Nanobody design against a Microbacterium DF family (seleno)protein

Target sequence, possibly one domain of the protein: MNIELLHIAGCPSWVEAGRRVSEALREAGHDGAVLRYRLIQTEEDAAAVQFAGSPTITLNGNDLFPGSDRSDDLACRVYNTPAGLAGMPTVEQIREAITAYVD

Starting nanobody (VHH), numbered sequentially along the chain: QVQLVESGGGSVQPGESLRLSCQASGRIFSNLDIAWYRQAPGKQRELVARITPNGIEAYGDSAWGRFTISRDNTRNTVYLQMTSLNVEDTAVYYCNGLDAEELRRGEPEPYWGRGTQVTVSS

Modelled complex:
Amino acid sequence: MNIELLHIAGCPSWVEAGRRVSEALREAGHDGAVLRYRLIQTEEDAAAVQFAGSPTITLNGNDLFPGSDRSDDLACRVYNTPAGLAGMPTVEQIREAITAYVD
Amino acid sequence: QVQLVESGGGSVQPGESLRLSCQASGRIFSNLDIAWYRQAPGKQRELVARITPNGIEAYGDSAWGRFTISRDNTRNTVYLQMTSLNVEDTAVYYCNGLDAEELRRGEPEPYWGRGTQVTVSS
């Protein structure tokens, strides 16, 4: 299981988002998972992965939050959360996405 | 009260290895999300690696493929094994701790060590 957090330098939420990913992995029982933070610097970098704005969380190369709320540019991503629009998903949203993906 | 004490820093030549240690004293090591950060002169502090209470590892670009984070809960210690060191790794390395339950609630209060110097020079 390859978990990556794709981010750009201008969006500050990526460290906290990574902490939320790690907590979601713990809650979902994926104790052997390793998270990699990946800095996206150019459009070529973004084109090589499923980058959809910063942060993008991928599981085995696939965006955990496909569909709406995407940005095609090197820009900050907006997520719908129960508390409103935010720069990162909640721990529960990430856990549910991981669980739905892995069965 | 939680205190984080770093050790293992020193001067090495390019290509060599060092192991840093972060030992927690006080209340709840087993609940801490522990991270290593580093700050070189004139640079912003950057994340090197993190490890959760149950051992989930995370790595920044600077550490990927070269550094390994691990924890020993019986010794209340987190380690950073650094290999293939180069001059760009010269920095003060800081241990950082966050309570995992506070992180889950979105209210973490960080604990910081005083840092340990790593110098890589030829």
């Amino acid at each position: 299981m390859n978990i990556e957090l794709l981010h750009i330098a201008g969006c500050p939420s990526w460290v906290e988002a990574g902490r939320r990913v790690s907590e979601a992995l713990r809650e979902a029982g994926h104790d052997g998972a390793v998270l990699r933070y990946r800095l996206i610097q150019t459009e070529e970098d973004a084109a090589a992965v499923q980058f959809a704005g910063s942060p993008t969380i991928t599981l085995n190369g696939n965006d955990l939050f496909p569909g709406s709320d995407r940005s095609d540019d090197l820009a900050c991503r907006v997520y719908n959360t129960p508390a409103g629009l935010a720069g990162m998903p909640t721990v529960e949203q990430i856990r549910e996405a991981i669980t739905a993906y892995v069965d | 009260q939680v205190q984080l004490v770093e050790s293992g820093g020193g001067s090495v030549q390019p290509g060599e290895s060092l192991r840093l240690s972060c030992q927690a004293s006080g209340r709840i090591f087993s609940n801490l999300d522990i991270a290593w950060y580093r700050q070189a002169p004139g640079k912003q502090r950057e994340l090197v690696a993190r490890i959760t209470p149950n051992g989930i590892e995370a790595y920044g670009d600077s550490a990927w493929g070269r550094f390994t984070i691990s924890r020993d809960n019986t010794r209340n210690t987190v380690y950073l094994q650094m290999t293939s060191l180069n001059v760009e790794d010269t920095a003060v390395y800081y241990c950082n701790g966050l309570d995992a339950e506070e992180l889950r609630r979105g209210e973490p209060e960080p604990y910081w060590g005083r840092g340990t110097q790593v110098t890589v020079s030829s």

The site spans a target helix from Trp14 to Glu27, the loop after it, and a strand from Leu35 to Leu39. In the binder's CDR2, Glu57 and Tyr59 pair backbones with that strand, while Arg50, Asn54 and Ile56 meet the helix and loop. The binder's framework residues Leu47, Asp61 and Trp64 add contacts, and its CDR3 reaches the helix through Leu103 and Arg104.

All structures and outcomes here are computed, and none is measured in an assay. Each mutant is compared with the parent, meaning the best design up to that point.

The modeled complex suggests that N54G, E57M and R104A together leave binding about unchanged. The binder gives up Asn54's contacts with target Arg26 and Asp31, Arg104's with target Glu23 and Glu27, and Ile56's with target Arg26, so these appear dispensable. Met57 still pairs with target Leu35, a backbone interaction that needs no particular side chain. The starting design remains the parent.

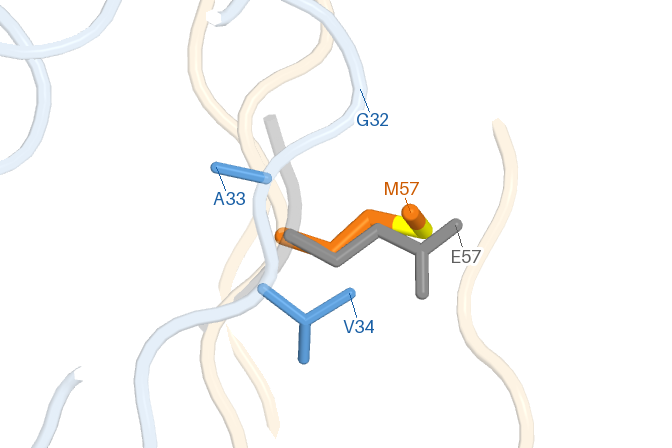
E57M near target Gly32, Ala33 and Val34, with the old side chain in gray, the new one in orange and target residues in blue. Dashes in these pictures mark polar contacts in a single prediction; only those that persist from model to model count as bonds in the text.

With N54G alone in place, the binder is predicted to match the parent. Glycine has no side chain to replace Asn54's packing on target Arg26 or its hydrogen bond to target Asp31. Water may satisfy these polar groups about as well. The replacement is not kept.

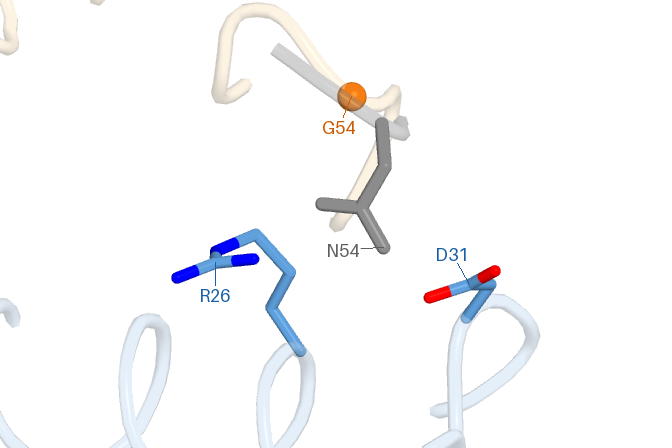
N54G beside target Arg26 and Asp31.

For R50P, G55H and I56L in CDR2, predicted affinity falls sharply, and the model finds no reliable binding arrangement. Proline cannot make Arg50's hydrogen bonds to target Ser22, Tyr37 and the Gly18 backbone. Histidine adds bulk where Gly55 grazes target Asp31, and leucine reshapes the side chain resting on target Leu25. Any of these could be responsible.

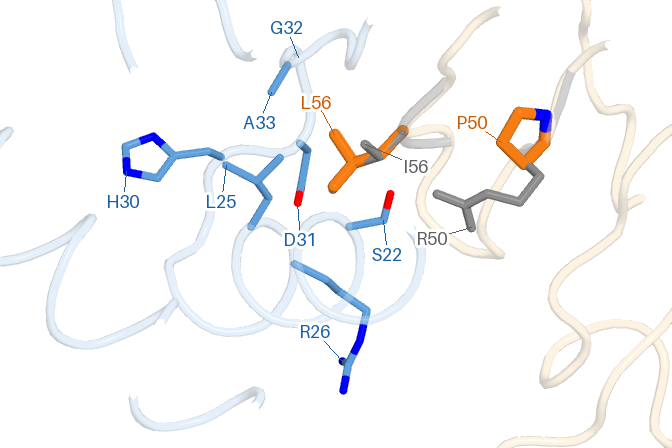
I56L and R50P laid onto the parent's pose, near target Ser22, Leu25, Arg26 and Asp31.

Modeling suggests that N54V, I56V and N96M greatly loosen binding, leaving the binder's placement uncertain. Valine is one carbon smaller than Ile56 and may fit less snugly against target Leu25, Arg26 and Asp31. However, the mutant also puts a branched residue at 54 and changes Asn96, which has no lasting target contact but could support CDR3.

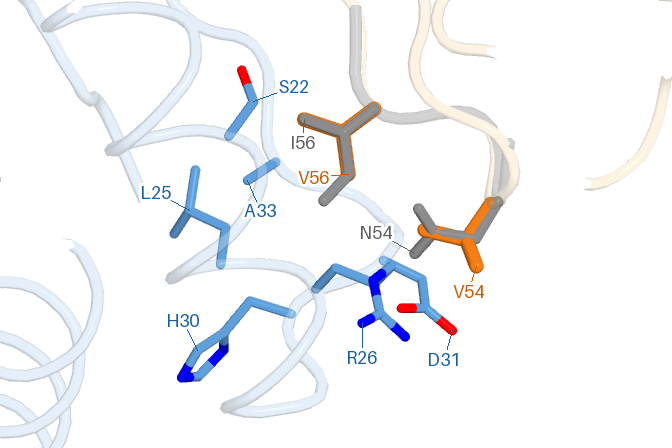
I56V and N54V laid onto the parent's pose, near target Leu25, Arg26 and Asp31.

With Y59W, N96Y and L103N in place, the binder is predicted to do far worse than the parent, and no dependable complex emerges. Tyr59 lies on target Val34 and bonds to the backbone of target Leu35 and Tyr37, a pairing that a larger ring might disturb. The mutant also adds bulk at 96 and swaps Leu103, which rests on target Arg19, for a polar residue. The effects cannot be separated.

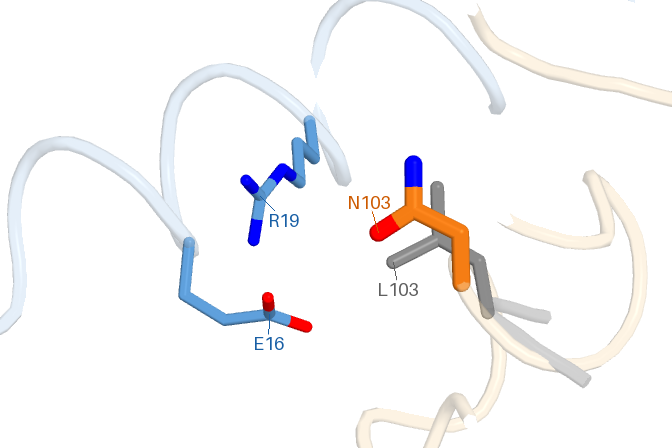
L103N laid onto the parent's pose, near target Glu16 and Arg19.

For E107N, predicted affinity is essentially level. Neither glutamate nor asparagine at this CDR3 position stays in contact with the target, so the lost charge seems to matter little. The parent stands.

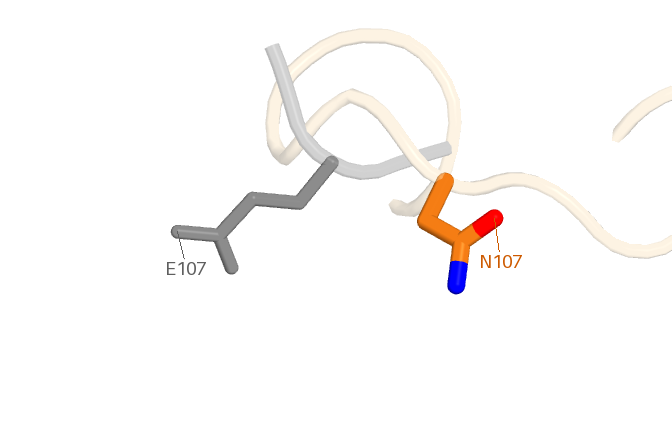
E107N, with no target residue close enough to draw.

The modeled complex suggests that R104K makes little difference to binding. Arg104 forms a salt bridge with target Glu27, whereas lysine bridges to target Glu23 and comes near the like charge of target Arg26. One ion pair is traded for another, and the replacement is not adopted.

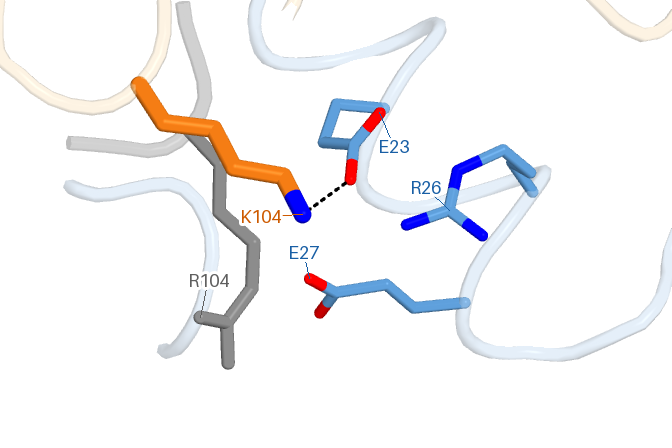
R104K among target Glu23, Arg26 and Glu27.

With I56V, N96I and R104G in place, the binder is expected to fall far behind the parent, and the model cannot position it with confidence. The mutant trims the contact with target Leu25, makes position 96 hydrophobic, and removes the salt bridge to target Glu27. That bridge has already proved dispensable in the model, so poorer packing at 56 or an altered CDR3 shape is a likelier cause.

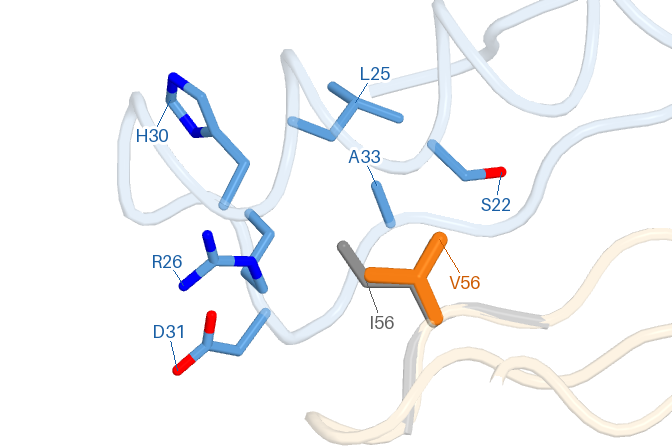
I56V laid onto the parent's pose, near target Ser22, Leu25, Arg26 and Asp31.

For R104Y, predicted affinity drops steeply, with no trustworthy bound structure. Arg104 lies against the acidic target pair Glu23 and Glu27. Since the earlier mutant with alanine here holds level, lost charge is an unlikely explanation. A rigid aromatic ring may instead fit poorly against the helix or change the loop's shape.

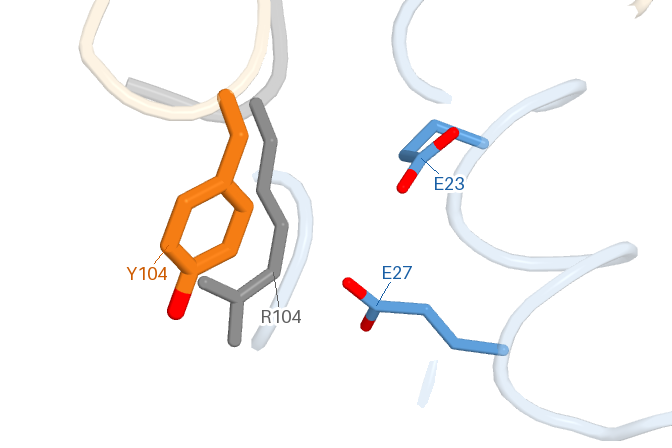
R104Y laid onto the parent's pose, beside target Glu23 and Glu27.

Modeling suggests that R104A by itself leaves binding much as it is. Alanine reaches neither target Glu23 nor Glu27, which supports the view that Arg104's contacts add little net benefit. The parent keeps its arginine.

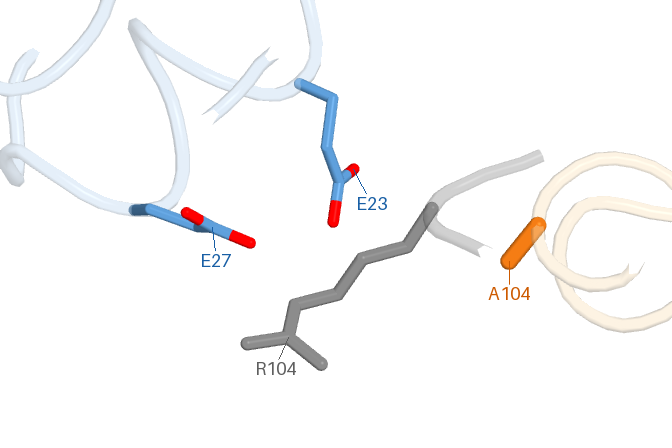
R104A opposite target Glu23 and Glu27.

With I56R, E57F and L98D in place, the binder is predicted to underperform the parent badly, and its position on the target is unresolved. Arginine brings a positive charge to where Ile56 meets target Leu25 and Arg26. Phenylalanine adds a ring along the strand pairing, and aspartate replaces Leu98, which only brushes target Arg19. The charge at 56 is a plausible culprit, but it is not isolated.

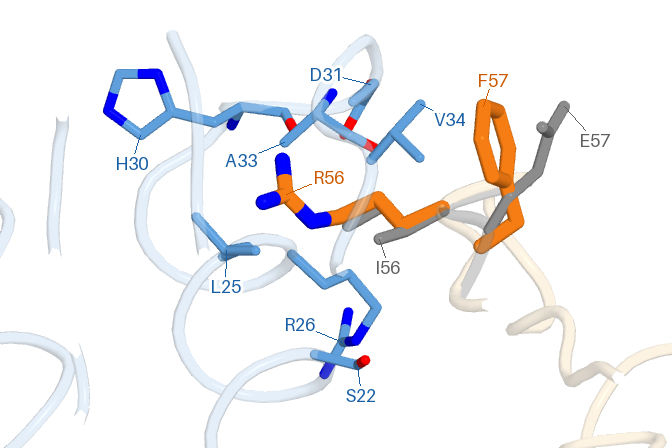
I56R and E57F laid onto the parent's pose, near target Leu25, Arg26, Asp31 and Val34.

For I56E alone, predicted affinity is lower. The binder adopts a different pose, and glutamate keeps none of Ile56's contacts with target Leu25, Arg26 and Asp31. A carboxylate is costly to bury against leucine and may be repelled by the aspartate, which points to a need for nonpolar packing here.

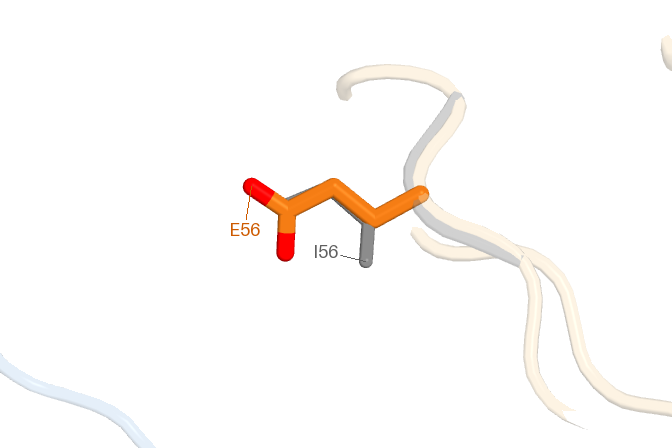
I56E with the old binder laid onto the new pose, and no target residue close enough to draw.

The modeled complex suggests that T52S, E57K and E107N together tighten binding. Ser52, like threonine, only skims target Ser22, Lys57 keeps the backbone pairing with target Leu35, and Asn107 stays off the target. The new contact is elsewhere, a salt bridge from binder Asp33 in CDR1 to target Arg19. The mutant's less negative charge may also suit this acidic target. E107N is neutral alone, but the contributions are otherwise unresolved. This mutant becomes the parent.

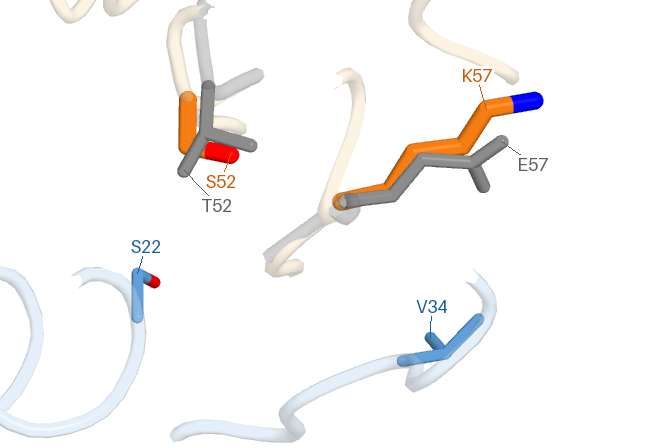
E57K and T52S near target Ser22 and Val34.

With A100M in place, the binder is predicted to outperform that parent. Ala100 in CDR3 makes no sustained contact, whereas methionine packs against target Arg19, and binder Leu103 ceases to do so. A long, flexible, nonpolar side chain probably suits the hydrocarbon stem of the arginine. Met100 is carried forward.

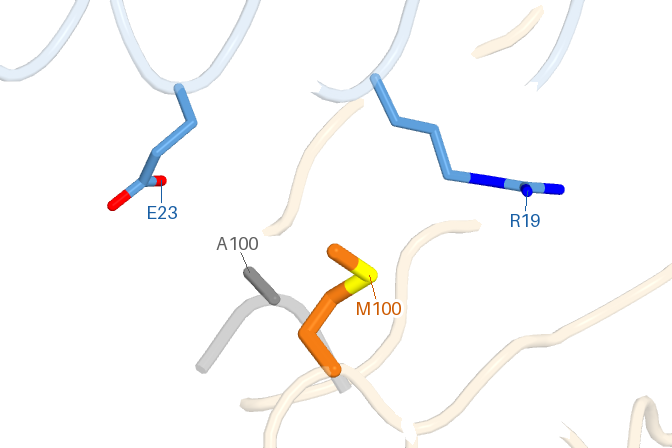
A100M near target Arg19 and Glu23.

For I56L, Y59D and L103R, predicted affinity is much lower and the binder sits differently. Leu56 loses the contacts with target Ser22, Leu25, Arg26 and Asp31, and Asp59 loses both the packing on target Val34 and the strand pairing. Arg103 ends up against target Gly10. Disruption of CDR2 is a likely cause, though no one replacement can be blamed.

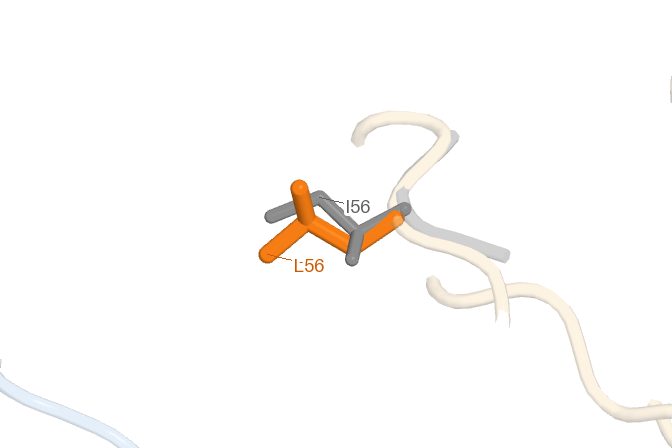
I56L with the old binder laid onto the new pose, and no target residue close enough to draw.

Modeling suggests that E101R greatly weakens binding and shifts the pose. Neither side chain holds a contact with the target, so the contacts do not explain the loss. Reversing the charge next to Met100 might reshape CDR3 or repel target Arg19.

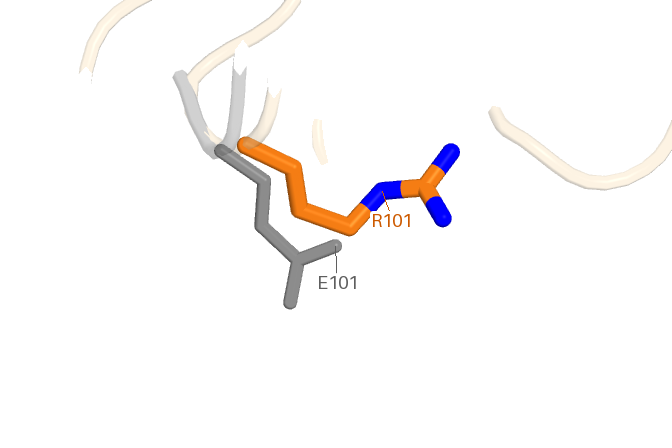
E101R with the old binder laid onto the new pose, and no target residue close enough to draw.

With L103K in place, the binder is expected to improve on the parent. In the parent, Leu103 is no longer packed on target Arg19 and hardly reaches target Glu16. Lysine forms a salt bridge with that glutamate, apparently putting an idle position to use. This mutant is the new parent.

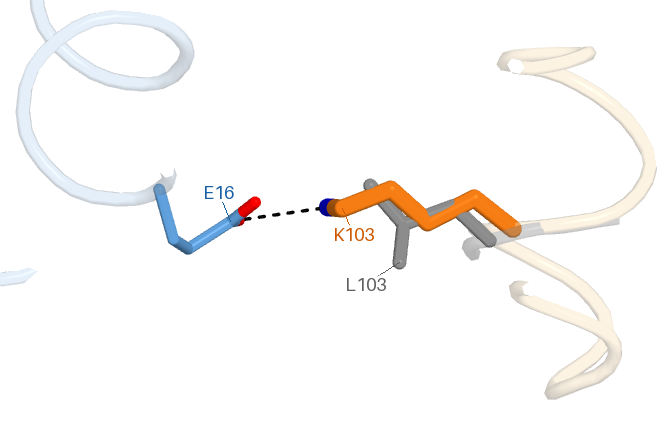
L103K beside target Glu16.

For D33E, R50K and S52V, predicted affinity falls a long way, and no convincing complex is found. Glutamate lengthens the side chain that bridges to target Arg19. Lysine lacks the branched guanidinium with which Arg50 bonds to target Gly18, Ser22 and Tyr37, and valine adds bulk near target Ser22. Charges are conserved, so geometry probably matters, though it is unclear at which position.

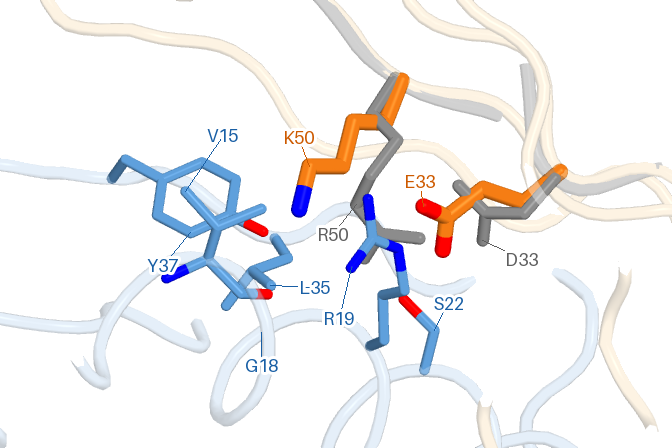
R50K and D33E laid onto the parent's pose, near target Gly18, Arg19, Ser22 and Tyr37.

The best design overall carries T52S, E57K, A100M, L103K and E107N. It is predicted to bind far better than the start, with a confidently modeled interface.

Final sequence: QVQLVESGGGSVQPGESLRLSCQASGRIFSNLDIAWYRQAPGKQRELVARISPNGIKAYGDSAWGRFTISRDNTRNTVYLQMTSLNVEDTAVYYCNGLDMEEKRRGNPEPYWGRGTQVTVSS

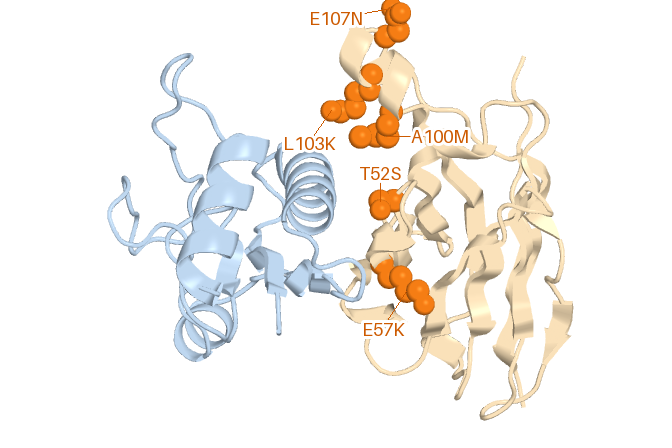
The final complex, with the target in pale blue, the binder in pale orange and the side chains that differ from the start as orange spheres.

Along the target strand, the predictions favor backbone pairing through binder positions 57 and 59, with tyrosine at 59 and some freedom at 57, where glutamate, methionine and lysine all fit. The framework supports this with Leu47 on target Trp14 and Tyr37, Trp64 on target Val34, and Asp61 bridging to target Arg36. Along the helix, they favor nonpolar Ile56 on target Leu25 and the hydrogen bonds of binder Arg50, although Arg50 is only ever changed alongside other residues. Target Arg19 is best served by aspartate at binder position 33 and methionine at 100, and target Glu16 by lysine at 103.

The side-chain contacts of binder positions 54 and 104 appear optional. The predictions argue against glutamate at 56, tyrosine at 104 and arginine at 101, each harmful alone. They also counsel caution with any change at 50, 56, 59 or 96, since every mutant that alters one of these is predicted to bind worse.